# Substitutions in a nanobody modelled against SdhE

The target was FAD assembly factor SdhE from *Vibrio vulnificus*.

Target sequence: MYTTEEKARIRWACRRGMLELDVVVMPFFEECFDKLSEQEQRDFVSLLECDDPDLFTWVMGHGRSENLGHASMVDKIVAHNLSKVR

Starting nanobody, numbered sequentially along the chain: QVQLVESGGGLVQAGGSLRLSCAASRYPSGVQFLAWFRRAPGKEREFVAAITRIGGITYYADSVKGRFTISRDHAKNTVSLQMNSLRPEDTAVYYCAILAFVRYYSSFEIYAYWGQGTRVTVSA

All structures and binding outcomes were computed predictions, not experimental measurements.

## Round 1

Tyrosine 105 to methionine changed a CDR3 residue that had no stable contact with the target. Incorporating it was predicted to leave affinity about the same, and the starting design remained the template. Met105 made no stable contact either, which probably explains the tolerance.

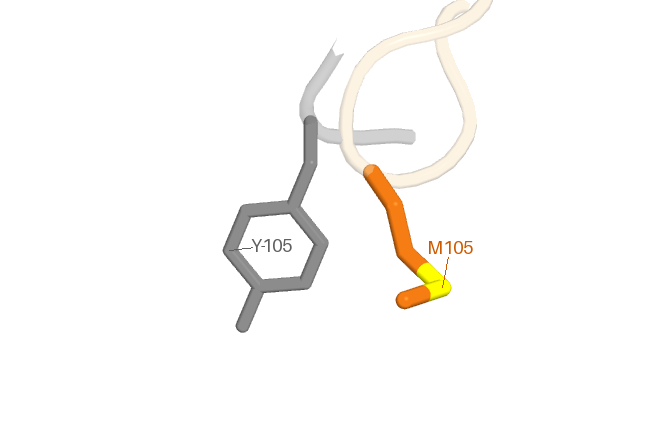
Tyrosine 105 to methionine, with the old side chain gray and the new one orange; target residues, otherwise blue, are too distant to appear. These views use one predicted model apiece and draw its polar contacts as dashes; only those that persist from model to model count as bonds in the text.

## Round 2

Isoleucine 54 to threonine and glycine 55 to threonine were combined in CDR2, where Ile54 lay against target His62 and Gly55 grazed target Gly61. The pair was expected to raise affinity and entered the template.

Thr54 had no stable contact, while Thr55 packed against His62 and hydrogen-bonded to the Gly61 backbone. Small polar side chains may suit this target loop, but this round did not separate the two substitutions.

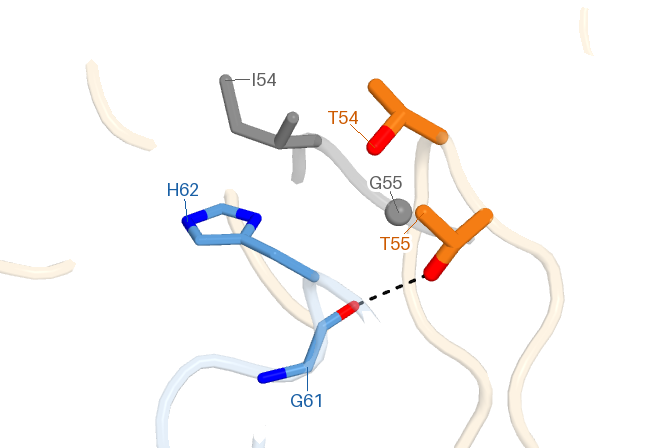
Isoleucine 54 and glycine 55 to threonine, beside target Gly61 and His62.

## Round 3

Glutamine 32 to tryptophan replaced a CDR1 residue that hydrogen-bonded to the backbone of target Met60. The variant was the stronger predicted binder and became the template.

Trp32 contacted target Val24, Met60, Val78 and Asn81 and hydrogen-bonded to the Val59 backbone. Binder Tyr59 also gained a hydrogen bond to target Asp75. The large indole probably helped by bridging a mostly nonpolar helical surface while still offering a hydrogen-bond donor.

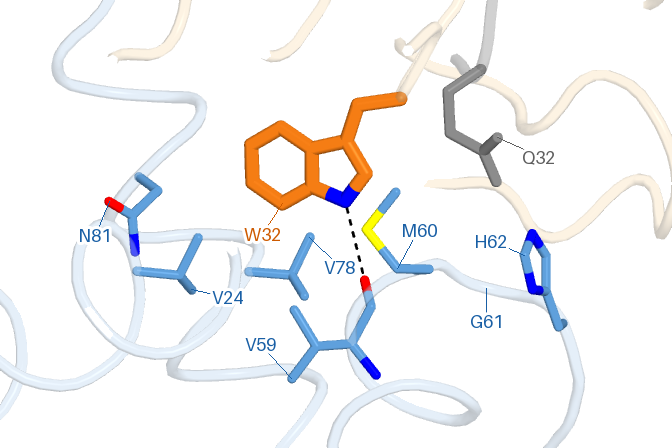
Glutamine 32 to tryptophan, among target Val24, Val59, Met60, Val78 and Asn81.

## Round 4

Threonine 54 to isoleucine restored the starting residue at a CDR2 position that only brushed target His62. Predicted recognition was far poorer than in the template, so Thr54 stayed. Ile54 formed no stable contact, and the contacts did not explain so large a loss.

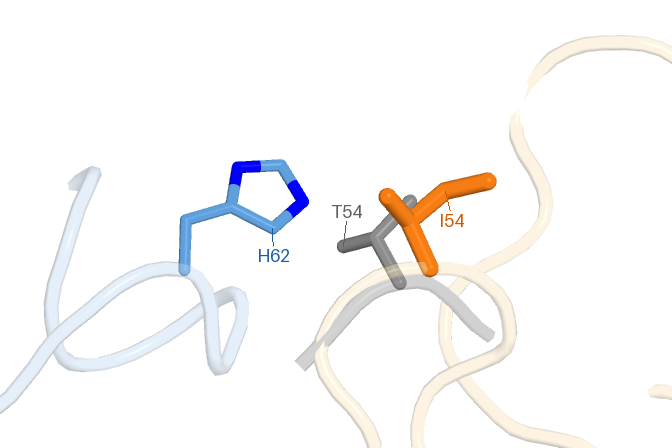
Threonine 54 to isoleucine, near target His62.

## Round 5

Phenylalanine 108 to tyrosine added a hydroxyl to a CDR3 ring resting on target Leu19, Glu20 and Val23. Modelled binding was about as strong as in the template, which was kept. Tyr108 retained Leu19 and Glu20 but lost Val23, suggesting that this contact mattered little.

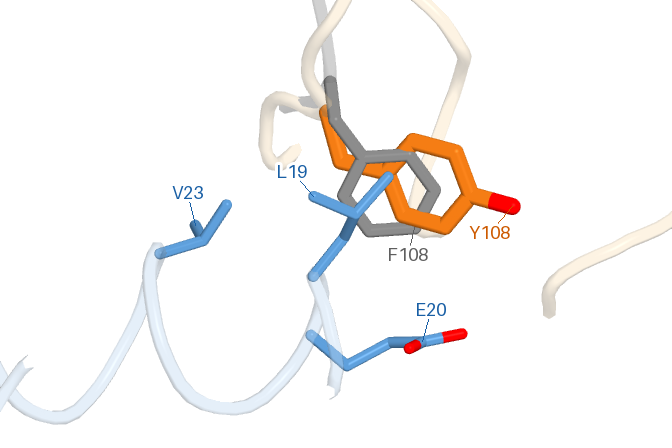
Phenylalanine 108 to tyrosine, beside target Leu19, Glu20 and Val23.

## Round 6

Phenylalanine 101 to leucine removed a CDR3 ring that touched target Glu20, Val23, Val24 and Met60. The computed interaction roughly kept its strength, and the template was unchanged. Leu101 reached only Glu20 and Met60, so a smaller hydrophobic side chain appeared sufficient.

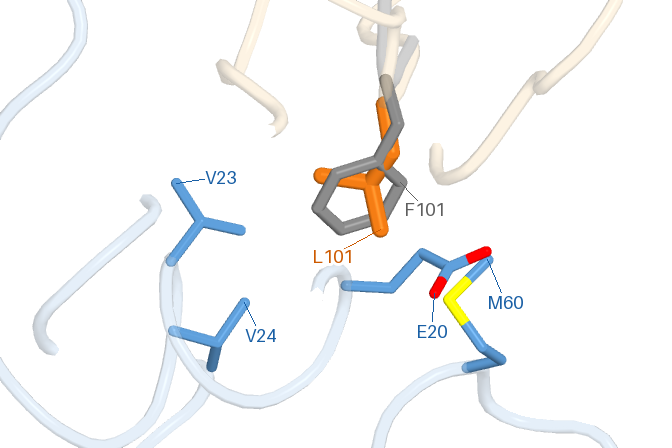
Phenylalanine 101 to leucine, with target Glu20, Val23, Val24 and Met60.

## Round 7

Phenylalanine 101 to tryptophan enlarged the ring facing the same four target residues. Incorporating it was predicted to reduce affinity, and Phe101 was retained.

Trp101 kept all four contacts, but binder Trp32 lost target Val24 and Asn81, and binder Phe108 lost target Val23. The added bulk may have crowded these neighbours.

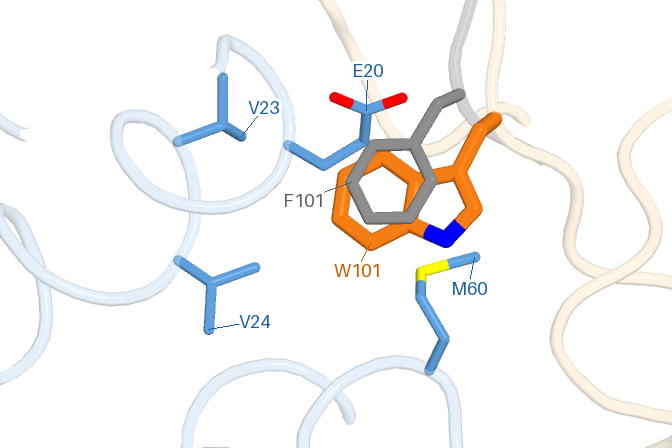
Phenylalanine 101 to tryptophan, with target Glu20, Val23, Val24 and Met60.

## Round 8

Phenylalanine 108 to asparagine put a small amide where the CDR3 ring had covered target Leu19, Glu20 and Val23. It was expected to leave affinity essentially intact and was not carried forward. Asn108 touched only Leu19, which binder Phe101 now also reached. An aromatic ring therefore seemed unnecessary at 108.

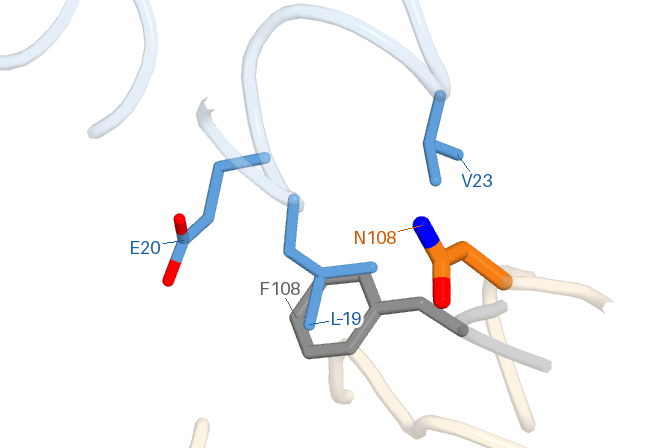
Phenylalanine 108 to asparagine, beside target Leu19, Glu20 and Val23.

## Round 9

Threonine 52 to glycine in CDR2 accompanied phenylalanine 108 to valine in CDR3. Thr52 had skimmed target Met60 and Gly61, while Phe108 contacted target Leu19, Glu20 and Val23. The variant was predicted to be neither clearly stronger nor weaker, and the template stood.

Gly52 had no stable contact, Val108 kept Leu19 and Val23, and binder Trp32 exchanged target Val78 for Leu82. Neither replaced side chain appeared essential, although opposing effects could have cancelled.

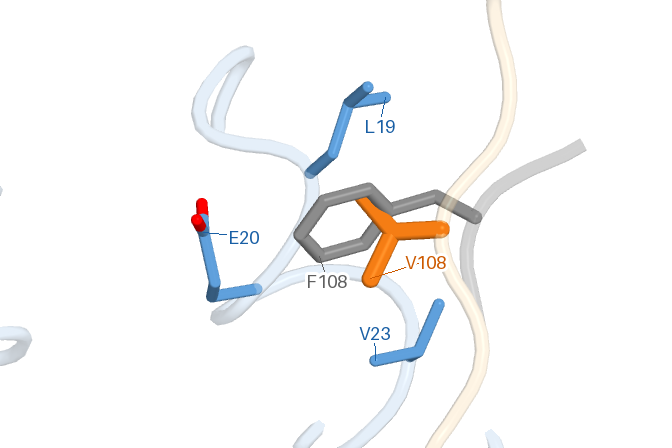
Phenylalanine 108 to valine, beside target Leu19, Glu20 and Val23.

## Round 10

Tyrosine 59 to lysine replaced a CDR2 residue that lay along target Asp75, Val78 and Leu82 and hydrogen-bonded to Asp75. Predicted recognition was far poorer, and the template kept Tyr59.

The variant could not be placed reliably on the target, so its contacts were unknown. A flexible, charged chain probably could not replace the ring on this helix, even with an aspartate nearby.

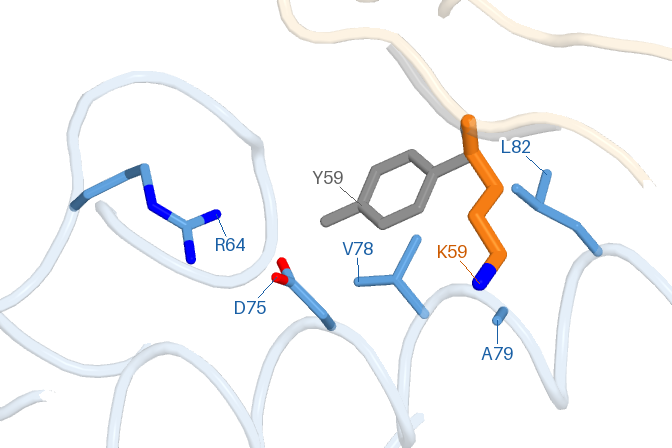
Tyrosine 59 to lysine, overlaid on the template's pose, with target Arg64, Asp75, Val78, Ala79 and Leu82.

## Round 11

Phenylalanine 101 to histidine altered the CDR3 ring contacting target Glu20, Val23, Val24 and Met60. Modelled binding was far weaker than in the template, and the substitution was dropped.

His101 touched only Met60, and binder Trp32 lost target Val24, Val78 and Asn81. A salt bridge gained between binder Arg103 and target Glu20 evidently did not compensate. Since leucine was tolerated, polarity was a likelier cause than reduced size.

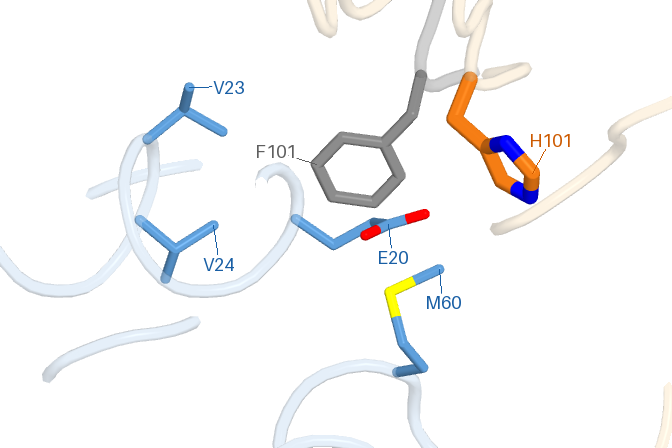
Phenylalanine 101 to histidine, with target Glu20, Val23, Val24 and Met60.

## Round 12

Tyrosine 59 to glutamate exchanged the CDR2 ring on target Asp75, Val78 and Leu82 for an acid. The computed interaction lost much of its strength, leaving the template unchanged.

No dependable binding arrangement emerged. Repulsion from Asp75 may have contributed, but the large loss with either charge pointed to the missing ring as the shared cause.

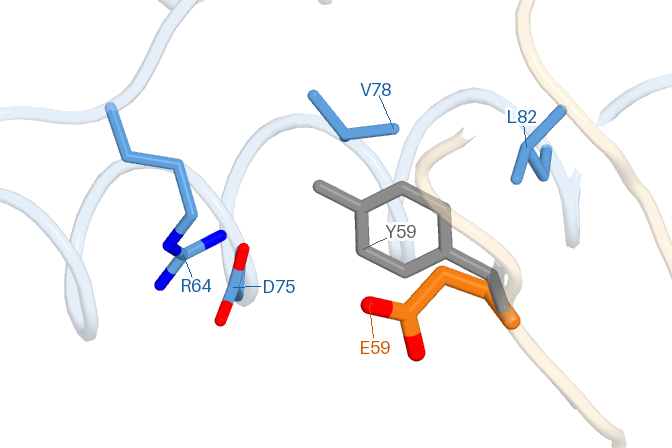
Tyrosine 59 to glutamate, overlaid on the template's pose, with target Arg64, Asp75, Val78 and Leu82.

## Round 13

Tyrosine 59 to threonine was paired with phenylalanine 108 to tyrosine. Tyr59 had contacted target Asp75, Val78 and Leu82, and Phe108 target Leu19, Glu20 and Val23. Incorporating both was predicted to reduce affinity sharply, and neither was kept.

Thr59 hydrogen-bonded to the Asp75 backbone but lost the packing, and binder Ala50 lost Leu82. Tyr108 contacted only Glu20, adding a hydrogen bond there. Because Tyr108 alone had been neutral, the smaller residue at 59 was probably responsible.

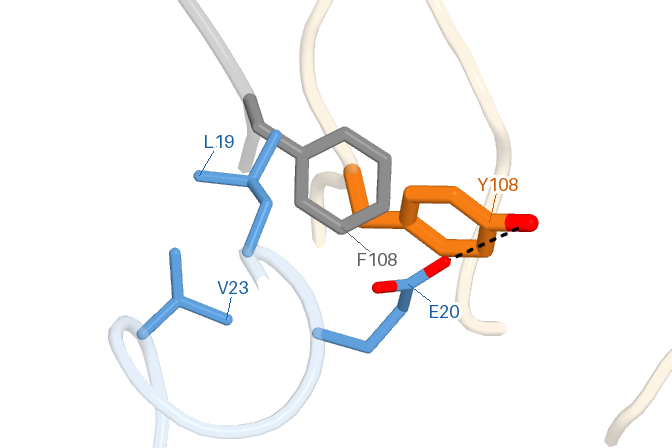
Phenylalanine 108 to tyrosine, near target Leu19, Glu20 and Val23.

## Round 14

Tyrosine 104 to leucine changed a CDR3 residue with no persistent target contact. It was expected to raise affinity and joined the template. Leu104 also lacked such contacts, so the interface offered no direct explanation; an effect on loop shape was possible.

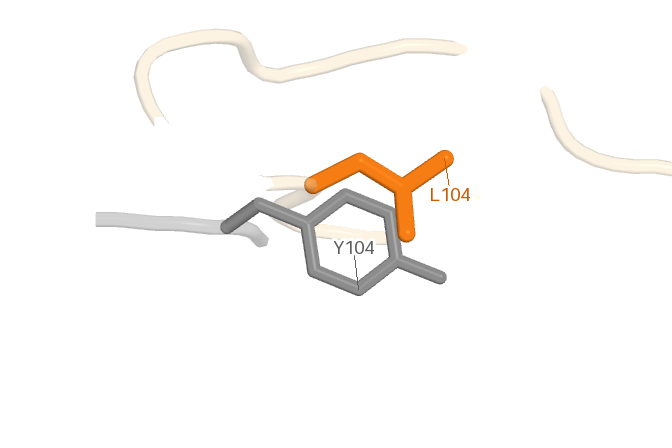
Tyrosine 104 to leucine, with no target residue near enough to draw.

## Round 15

Tyrosine 59 to tryptophan enlarged the CDR2 ring that met target Asp75, Val78 and Leu82. The variant was the weaker predicted binder and was set aside.

Trp59 still lay against Val78 and Leu82 but lost both the packing and the hydrogen bond at Asp75. Retained aromatic packing may explain why the loss was milder than with lysine or glutamate.

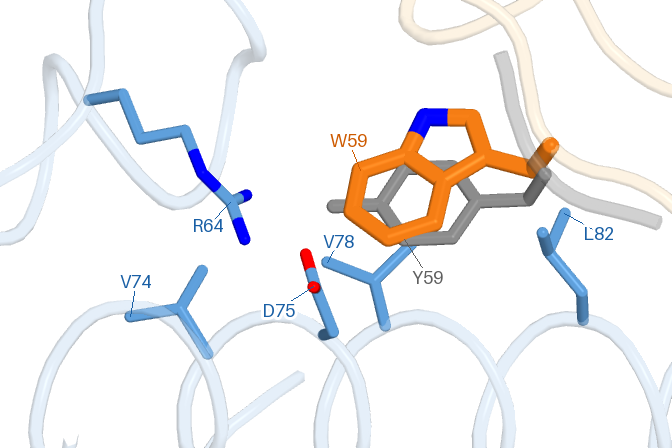
Tyrosine 59 to tryptophan, with target Arg64, Val74, Asp75, Val78 and Leu82.

## Round 16

Threonine 55 to valine in CDR2 was combined with leucine 99 to isoleucine in CDR3. Thr55 had touched target His62 and hydrogen-bonded to the Gly61 backbone, while Leu99 contacted target Val85. Predicted recognition was about equal to that of the template, which was retained.

Val55 kept His62 without the hydrogen bond, and Ile99 kept Val85. Binder Thr54 gained a hydrogen bond to His62, and binder Ile110 reached target Asn81. The lost bond was probably either minor or offset.

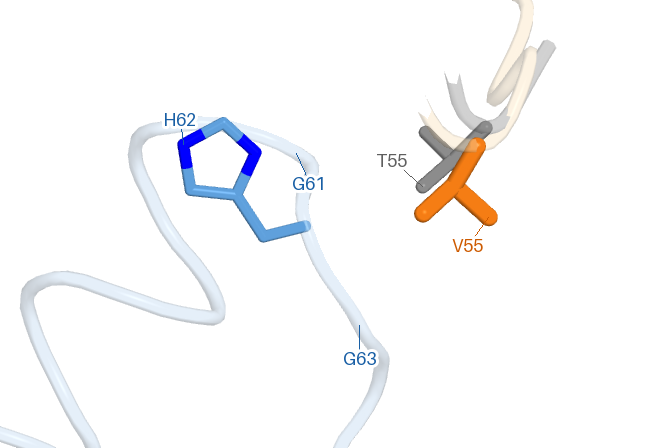
Threonine 55 to valine, beside target Gly61, His62 and Gly63.

## Best design and interface preferences

The best design combined glutamine 32 to tryptophan, isoleucine 54 to threonine, glycine 55 to threonine and tyrosine 104 to leucine. Its predicted binding was far better than that of the start, and its interface was modelled with confidence.

Final sequence: QVQLVESGGGLVQAGGSLRLSCAASRYPSGVWFLAWFRRAPGKEREFVAAITRTTGITYYADSVKGRFTISRDHAKNTVSLQMNSLRPEDTAVYYCAILAFVRLYSSFEIYAYWGQGTRVTVSA

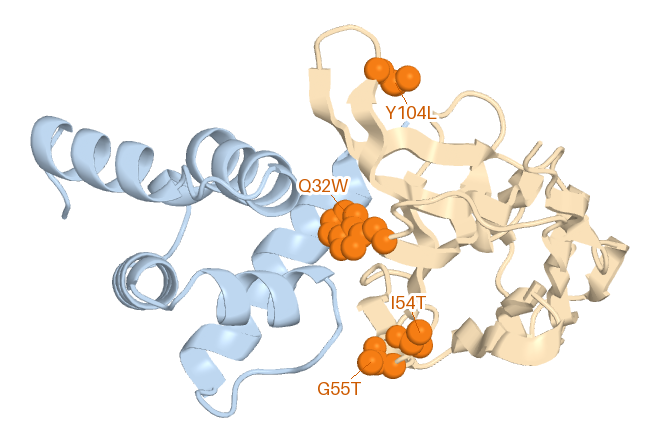
The final complex, with the target pale blue, the binder pale orange and side chains that differ from the start as orange spheres.

The predictions favored three binder anchors. Tryptophan at 32 spanned target Val24, Met60, Val78 and Asn81. Tyrosine at 59 combined packing on target Val78 and Leu82 with a hydrogen bond to Asp75. Position 101 suited a medium-sized hydrophobic residue, phenylalanine or leucine, against target Glu20 and Met60. Binder framework residues Phe37, Glu44, Arg45, Phe47 and Trp114 engaged the target's C-terminal residues but were not varied.

Threonine at 54 and leucine at 104 were also favored, for reasons the contacts did not reveal, while position 108 accepted varied side chains. The predictions argued against charged, small or larger residues at 59, histidine or tryptophan at 101, and isoleucine at 54 alongside Thr55.